# Side-chain swaps in a nanobody against a Paenibacillus 8-oxo-dGTP diphosphatase

The target was 8-oxo-dGTP diphosphatase from Paenibacillus sp. BC26.

Target sequence: MERTSDATGCTIFDEFGRILLVHHTYGKKKWAIPGGVVESGESSWEAAVRECREEIKIEVTDLSLSGVYFLSHRDAYVFIFRANEFSGIPTPDGKEINEYAILI

Starting nanobody, numbered sequentially along the chain: DVQLVESGGGLVQPGGSLRLSCAYSGSIFLVFRADWYRQAPGKERELVAGILTGYNKVADSTNYADSVKGRFTISRDSAKNTVYLQMNSLKPEDTAVYYCNANVLSALEIYNYWGQGTQVTVSS

Structure prediction before any mutation:
């Protein structure tokens, strides 16, 4: 079996300490932090920024690494970043993120 | 795989105290919210206390059911992956099975988990 690609995601907190989550309409259909697969030719850092822009129109301008985890069953790493600075208004891709814990 | 395990229940006299613990194990990246619920025989499960983890220099936010305010305190110890419920001035009506429930980040997704429960009995 070929290796699965590494994944990356970004935690984004508002001024009240509430985390931004997105709800995927594809795949597992679960609430998640913005993120996805690291693509060929990009770092996990670059992928995290790209995913935030693509999924919710948030431009992350400063981030730090929160953790790196190995998923043995997938033979792949997951990189979790924290957005220290960002701009934009979360604009989900045609999907309502209406759970109170999601944006508060 | 994530697992929540409650402990600290038991038999106690009215006016007594107990400290419940909810320990998390498994692949947990962050815990965003943890709650204590309770269920007495023949009754619906009810929220007792909750704690929302604060980030960005924001303090944790807690909430309590009116029936336990001033007597119970929820707290957490992130180093031990544990949430506590300090229960003081216990009354017979506090008798119930107590459950912890948590929203955690594992990989990129949020999951909700329940513990199996711990019995608290307040009786003379």
């Amino acid at each position: 079996m070929e290796r699965t690609s590494d994944a990356t995601g970004c935690t984004i907190f508002d001024e009240f300490g509430r985390i931004l989550l997105v709800h995927h309409t594809y795949g597992k259909k679960k609430w998640a932090i913005p993120g996805g697969v690291v693509e060929s030719g990009e770092s996990s850092w670059e992928a995290a920024v790209r995913e935030c822009r693509e999924e919710i129109k948030i431009e992350v301008t400063d981030l730090s690494l929160s953790g790196v985890y190995f998923l043995s069953h997938r033979d792949a790493y997951v990189f979790i970043f924290r957005a220290n600075e960002f701009s934009g208004i979360p604009t989900p891709d045609g999907k309502e993120i209406n759970e109170y814990a999601i944006l508060i | 795989d994530v697992q929540l395990v409650e402990s600290g229940g038991g038999l106690v006299q009215p006016g007594g105290s107990l400290r419940l613990s909810c320990a998390y194990s498994g692949s947990i990246f962050l815990v965003f919210r943890a709650d204590w619920y309770r269920q007495a025989p023949g009754k619906e499960r009810e929220l007792v206390a909750g704690i929302l983890t604060g980030y960005n220099k924001v303090a944790d936010s807690t909430n309590y059911a009116d029936s336990v305010k001033g007597r119970f305190t929820i707290s957490r110890d992130s180093a031990k992956n544990t949430v506590y419920l300090q229960m003081n001035s216990l009354k017979p009506e506090d008798t119930a099975v107590y459950y912890c429930n948590a929203n955690v980040l594992s990989a990129l997704e949020i999951y909700n988990y329940w513990g199996q429960g711990t019995q608290v009995t307040v009786s003379s």

All structures and binding outcomes here were computed, and none was measured experimentally.

## Step 1: Y55P and L108F

In the binder's CDR2, Y55 rested against target F13. In CDR3, L108 contacted target T8, I33, G35 and V78 and formed a backbone hydrogen bond with I33. The paired swaps underperformed the starting design in silico, so it remained the parent. No reliable pose emerged. Proline may have distorted CDR2, or phenylalanine may have crowded the leucine's site.

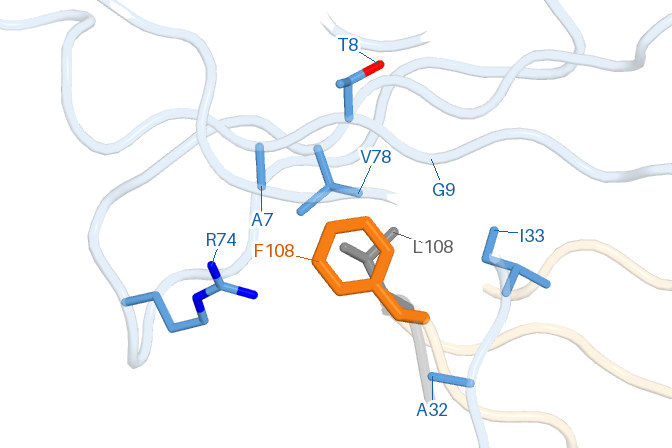
L108F near target T8, I33 and V78, with the old side chain gray, the new one orange and target residues blue. Dashes in these pictures mark polar contacts in a single prediction; the text follows the consensus of the predictions, so the two can differ.

## Step 2: L30F and I110V

L30 in CDR1 grazed target T11, while I110 in CDR3 lay against target L21 and W31, pairing its backbone with W31. The predicted effect was negative, and the parent was kept. The complex could not be modelled confidently, leaving it unclear whether added bulk at 30 or reduced reach at 110 was responsible.

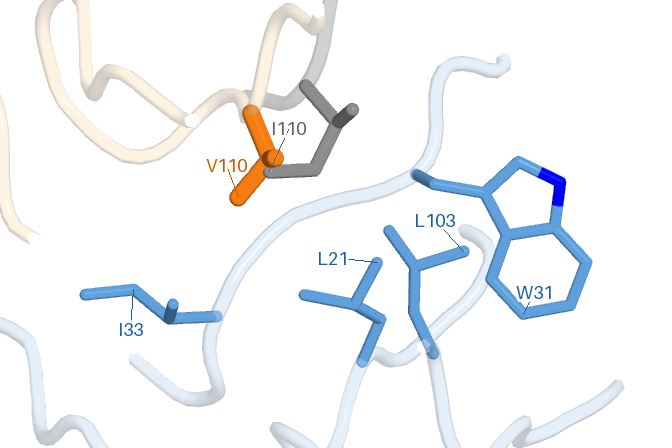
I110V beside target L21, W31 and I33.

## Step 3: A107I

A107 in CDR3 made only glancing contact with target V78 and I80. Isoleucine was computed to be unfavorable and was dropped. It reached target Y69 and V78, but binder L108 lost contact with target G35, suggesting that the larger side chain displaced its neighbor.

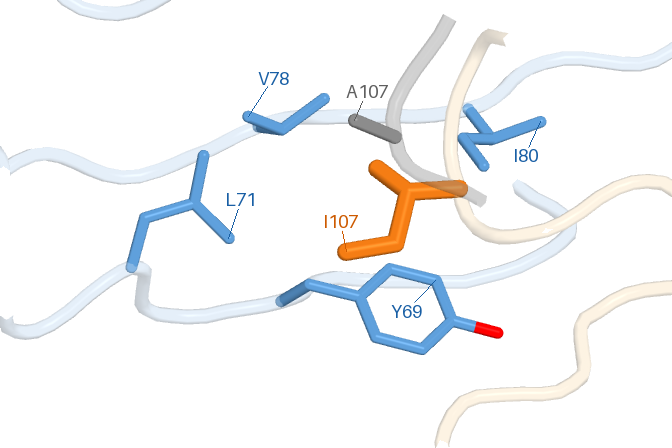
A107I among target Y69, L71, V78 and I80.

## Step 4: A107V

The same alanine, at the edge of target V78 and I80, became valine. This swap was expected to hurt and was not retained. Its pose was uncertain, but together with the isoleucine result it suggested that the site accommodates β-branched side chains poorly.

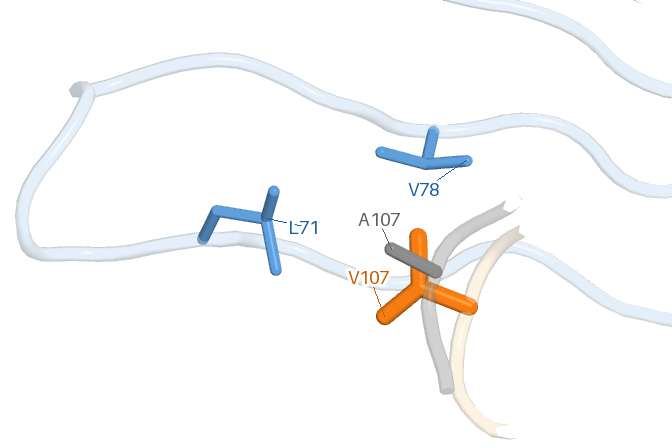
A107V next to target L71 and V78.

## Step 5: E109P and Y111A

CDR3 residues E109 and Y111 both leaned on target K30. Replacing them was predicted to be very harmful, and the parent stood. No dependable pose was obtained. Proline may have strained the stretch that pairs with the target backbone, while alanine removed a ring that had covered the lysine.

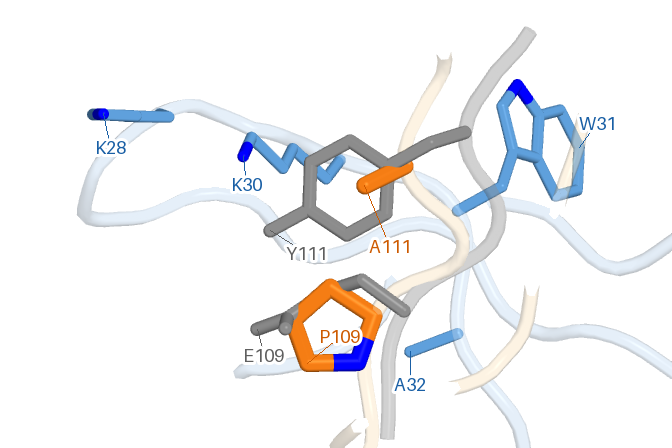
E109P and Y111A near target K30, W31 and A32.

## Step 6: Y55V

Binder Y55, which lay against target F13, was swapped alone. The variant underperformed in silico and was set aside. Valine still touched F13, so the contacts did not explain the decline, although a small branched group probably covers less surface than tyrosine.

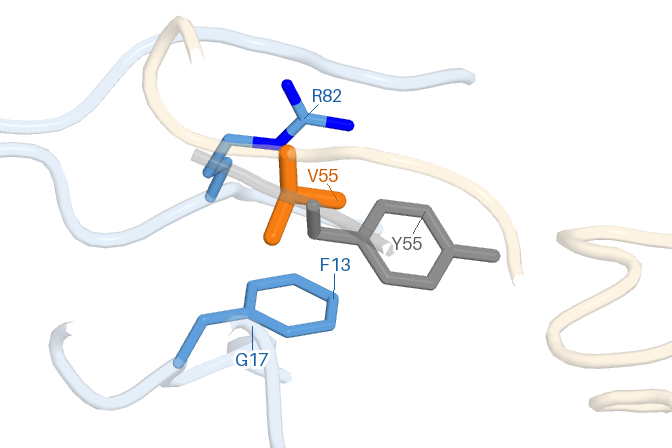
Y55V with target F13, G17 and R82.

## Step 7: F29R and N56Y

F29 in CDR1 sat against target Y69 and I80, and N56 in CDR2 hydrogen-bonded to the backbone of target F13. The predicted effect was strongly negative, so neither swap was kept. Without a trustworthy pose, both a charge beside a nonpolar patch and the loss of asparagine's hydrogen bond remained possible causes.

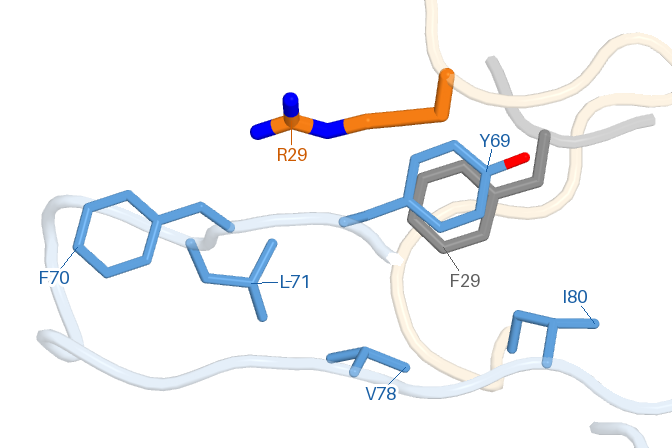
F29R near target Y69, L71 and I80.

## Step 8: I110M

Binder I110 contacted target L21 and W31. Methionine was predicted to be harmless but offered no clear gain, and isoleucine stayed. Both contacts and the backbone bond to W31 survived, consistent with a site that accepts nonpolar chains of similar size.

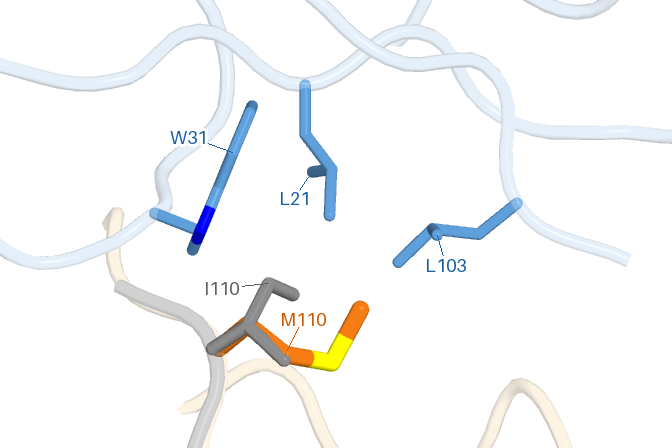
I110M against target L21, W31 and L103.

## Step 9: F29S and G54R

Binder F29 covered target Y69 and I80, whereas G54 in CDR2 had no persistent target contact. Together the swaps were computed to be favorable, and this design became the parent.

S29 retained only Y69. R54 reached target R18 and I104 and hydrogen-bonded to the backbone of target F16. Binder Y55 gained packing and a backbone bond with target G17, and binder F32 met target L103. Firmer CDR2 anchoring was a plausible explanation, though the serine's contribution could not be separated.

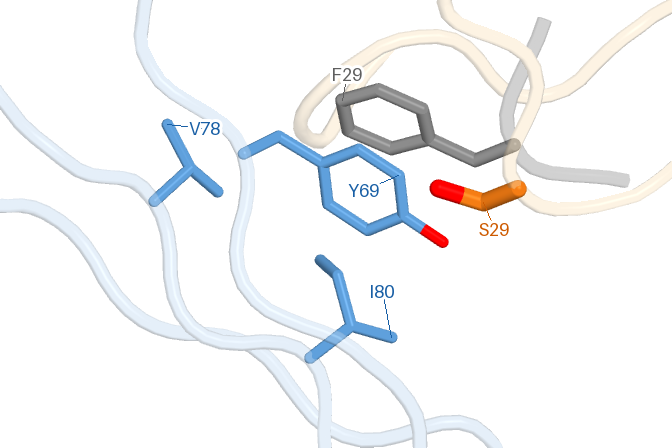
F29S near target Y69, V78 and I80.

## Step 10: F32I

In the new parent, F32 of CDR1 rested on target L103. Isoleucine outperformed it in silico and was carried forward. I32 touched both I19 and L103 of the target, and binder R54 gained a hydrogen bond to the backbone of target I104. The smaller side chain may have fitted these aliphatic residues better, letting CDR2 settle.

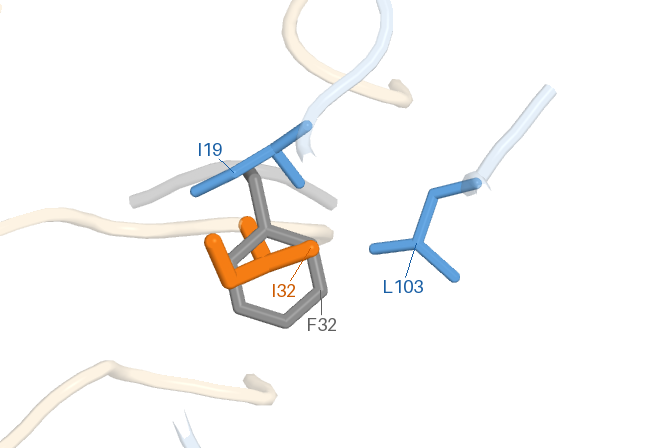
F32I beside target I19 and L103.

## Step 11: L52F and Y55F

L52 in CDR2 touched target I104. Binder Y55 contacted target F13, G17 and I19 and paired with the G17 backbone. The two phenylalanines were expected to hurt badly and were discarded.

The pose shifted: F52 met target G17, while F55 moved onto target F13, D14, N84 and F86, pairing with the D14 backbone. Binder R54 and N56 lost their hydrogen bonds to the backbones of target I104 and D14, respectively. New contacts elsewhere apparently did not compensate for the rearranged loop.

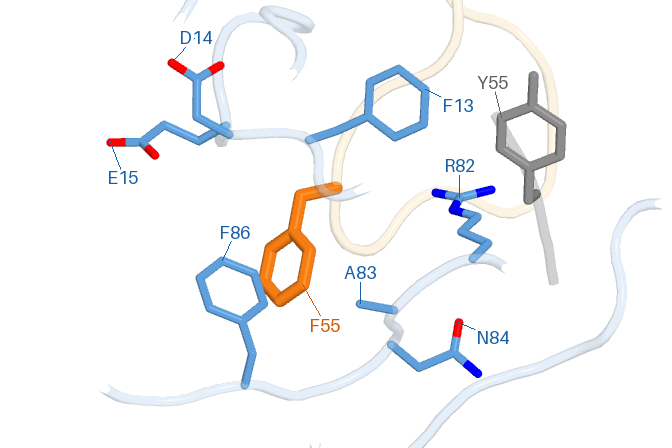
Y55F near target F13, D14, N84 and F86, with the old binder laid onto the new pose.

## Step 12: L105T and L108G

In CDR3, L105 lay on target I33, and L108 spanned target T8, I33, G35 and V78. The pair was computed to be highly unfavorable, leaving the parent unchanged. T105 had no lasting contact, and G108 kept only the backbone bond to I33. Backbone pairing seemed insufficient without nonpolar packing around it.

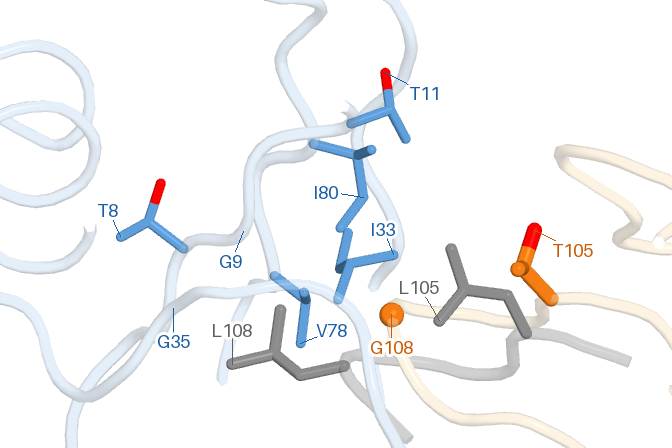
L108G and L105T near target T8, I33, G35 and V78.

## Step 13: S29R and Y55D

Binder S29 touched target Y69, and binder Y55 lay across target F13, G17 and I19. These swaps were predicted to be harmful and were not adopted.

R29 still touched Y69. D55 formed a salt bridge with target R82 but no longer reached I19. Binder I32 also lost its packing, and binder R54 its bond to target I104. The new charge pair probably could not repay those losses.

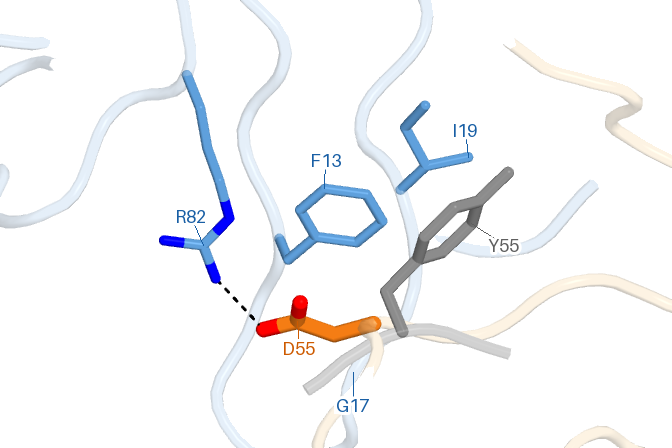
Y55D among target F13, G17, I19 and R82.

## Step 14: I110S and Y111E

Binder I110 rested on target L21 and W31, and binder Y111 on target K30. The variant underperformed by a wide margin in silico, and the parent was retained.

S110 kept the backbone pairing and added a hydrogen bond to the W31 backbone, but gave up the nonpolar contacts. E111 formed a salt bridge with K30. Elsewhere, binder I32 lost target I19 and binder L108 lost target G35. Polar gains again appeared a poor exchange for packing.

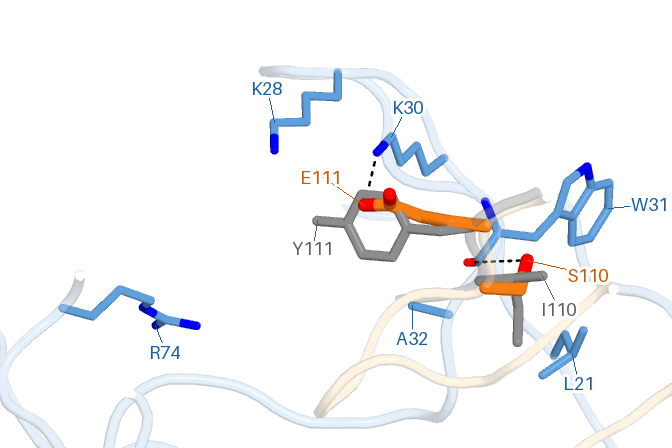
I110S and Y111E near target L21, K30 and W31.

## Step 15: S29V and E109Q

Binder S29 contacted target Y69, and binder E109 lay along target K30. The predicted effect was positive, and both swaps entered the parent.

V29 touched Y69 and restored contact with target I80, while Q109 stayed on K30 despite carrying no charge. Binder Y55 gained target R18, although binder I32 lost target L103 and binder L52 lost target I104. Valine's added nonpolar contact may have helped, but neither swap was tested alone.

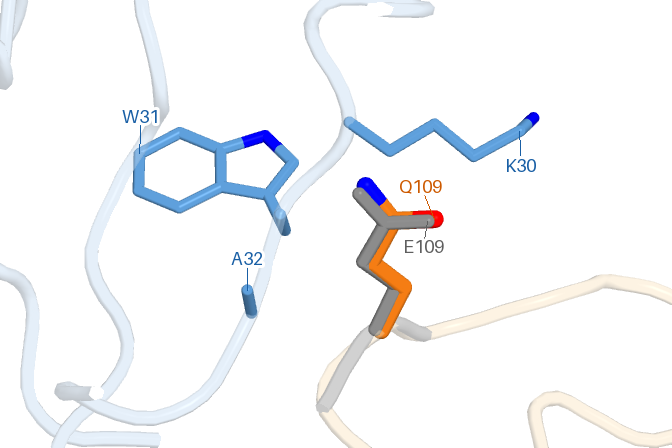
E109Q beside target K30, W31 and A32.

## Step 16: V29F and R54A

Binder V29 sat on target Y69 and I80. Binder R54 lay against target G17 and hydrogen-bonded to the I104 backbone. The swaps were predicted to be severely harmful and were not kept.

F29 touched the same residues as valine, whereas A54 only brushed G17 and lost the hydrogen bond. Binder Y55 lost packing with target G17 and R18, and binder L30 with target F13. This pointed toward the missing arginine, although phenylalanine's bulk could also have contributed.

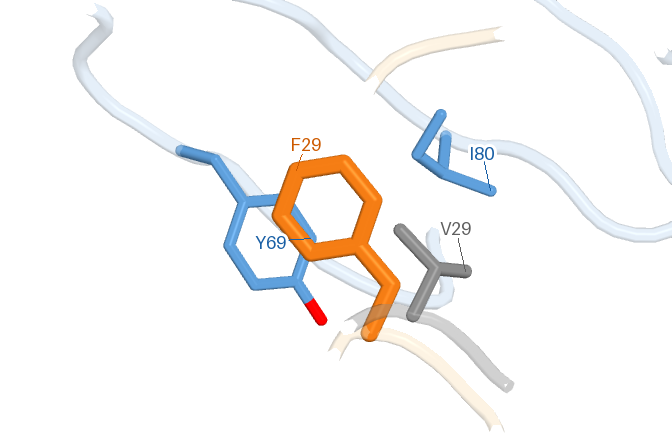
V29F against target Y69 and I80.

## The final design

The best design came from step 15 and differed from the start by F29V, F32I, G54R and E109Q. It far outperformed the starting nanobody in silico, with a confidently predicted interface.

Final sequence: DVQLVESGGGLVQPGGSLRLSCAYSGSIVLVIRADWYRQAPGKERELVAGILTRYNKVADSTNYADSVKGRFTISRDSAKNTVYLQMNSLKPEDTAVYYCNANVLSALQIYNYWGQGTQVTVSS

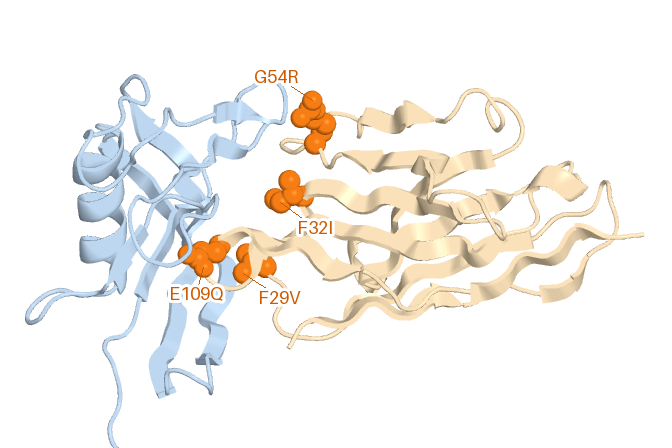
The whole final complex, with the target pale blue, the binder pale orange and side chains that differ from the start as orange spheres.

## What the target asks of a binder

In CDR3, the predictions favored backbone pairing with target I33 and W31, surrounded by nonpolar side chains: leucines at binder positions 105 and 108, and isoleucine or methionine at 110. Alanine suited 107 better than valine or isoleucine. Q109 and Y111 covered target K30 without needing a salt bridge.

In CDR2, the favored arrangement had R54 reaching the target I104 backbone, Y55 spread over target F13 and G17 through I19, and N56 hydrogen-bonded to target D14 and R82. In CDR1, it had medium-sized aliphatic residues, with V29 on target Y69 and I80, and I32 on target I19 and I104. Among the retained swaps, only F32I was tested alone.

The predictions argued against replacing Y55, enlarging A107, or trading nonpolar packing for salt bridges. Less directly, since these swaps came in pairs, they also disfavored prolines in the contacting loops and shortening R54, L108 or I110.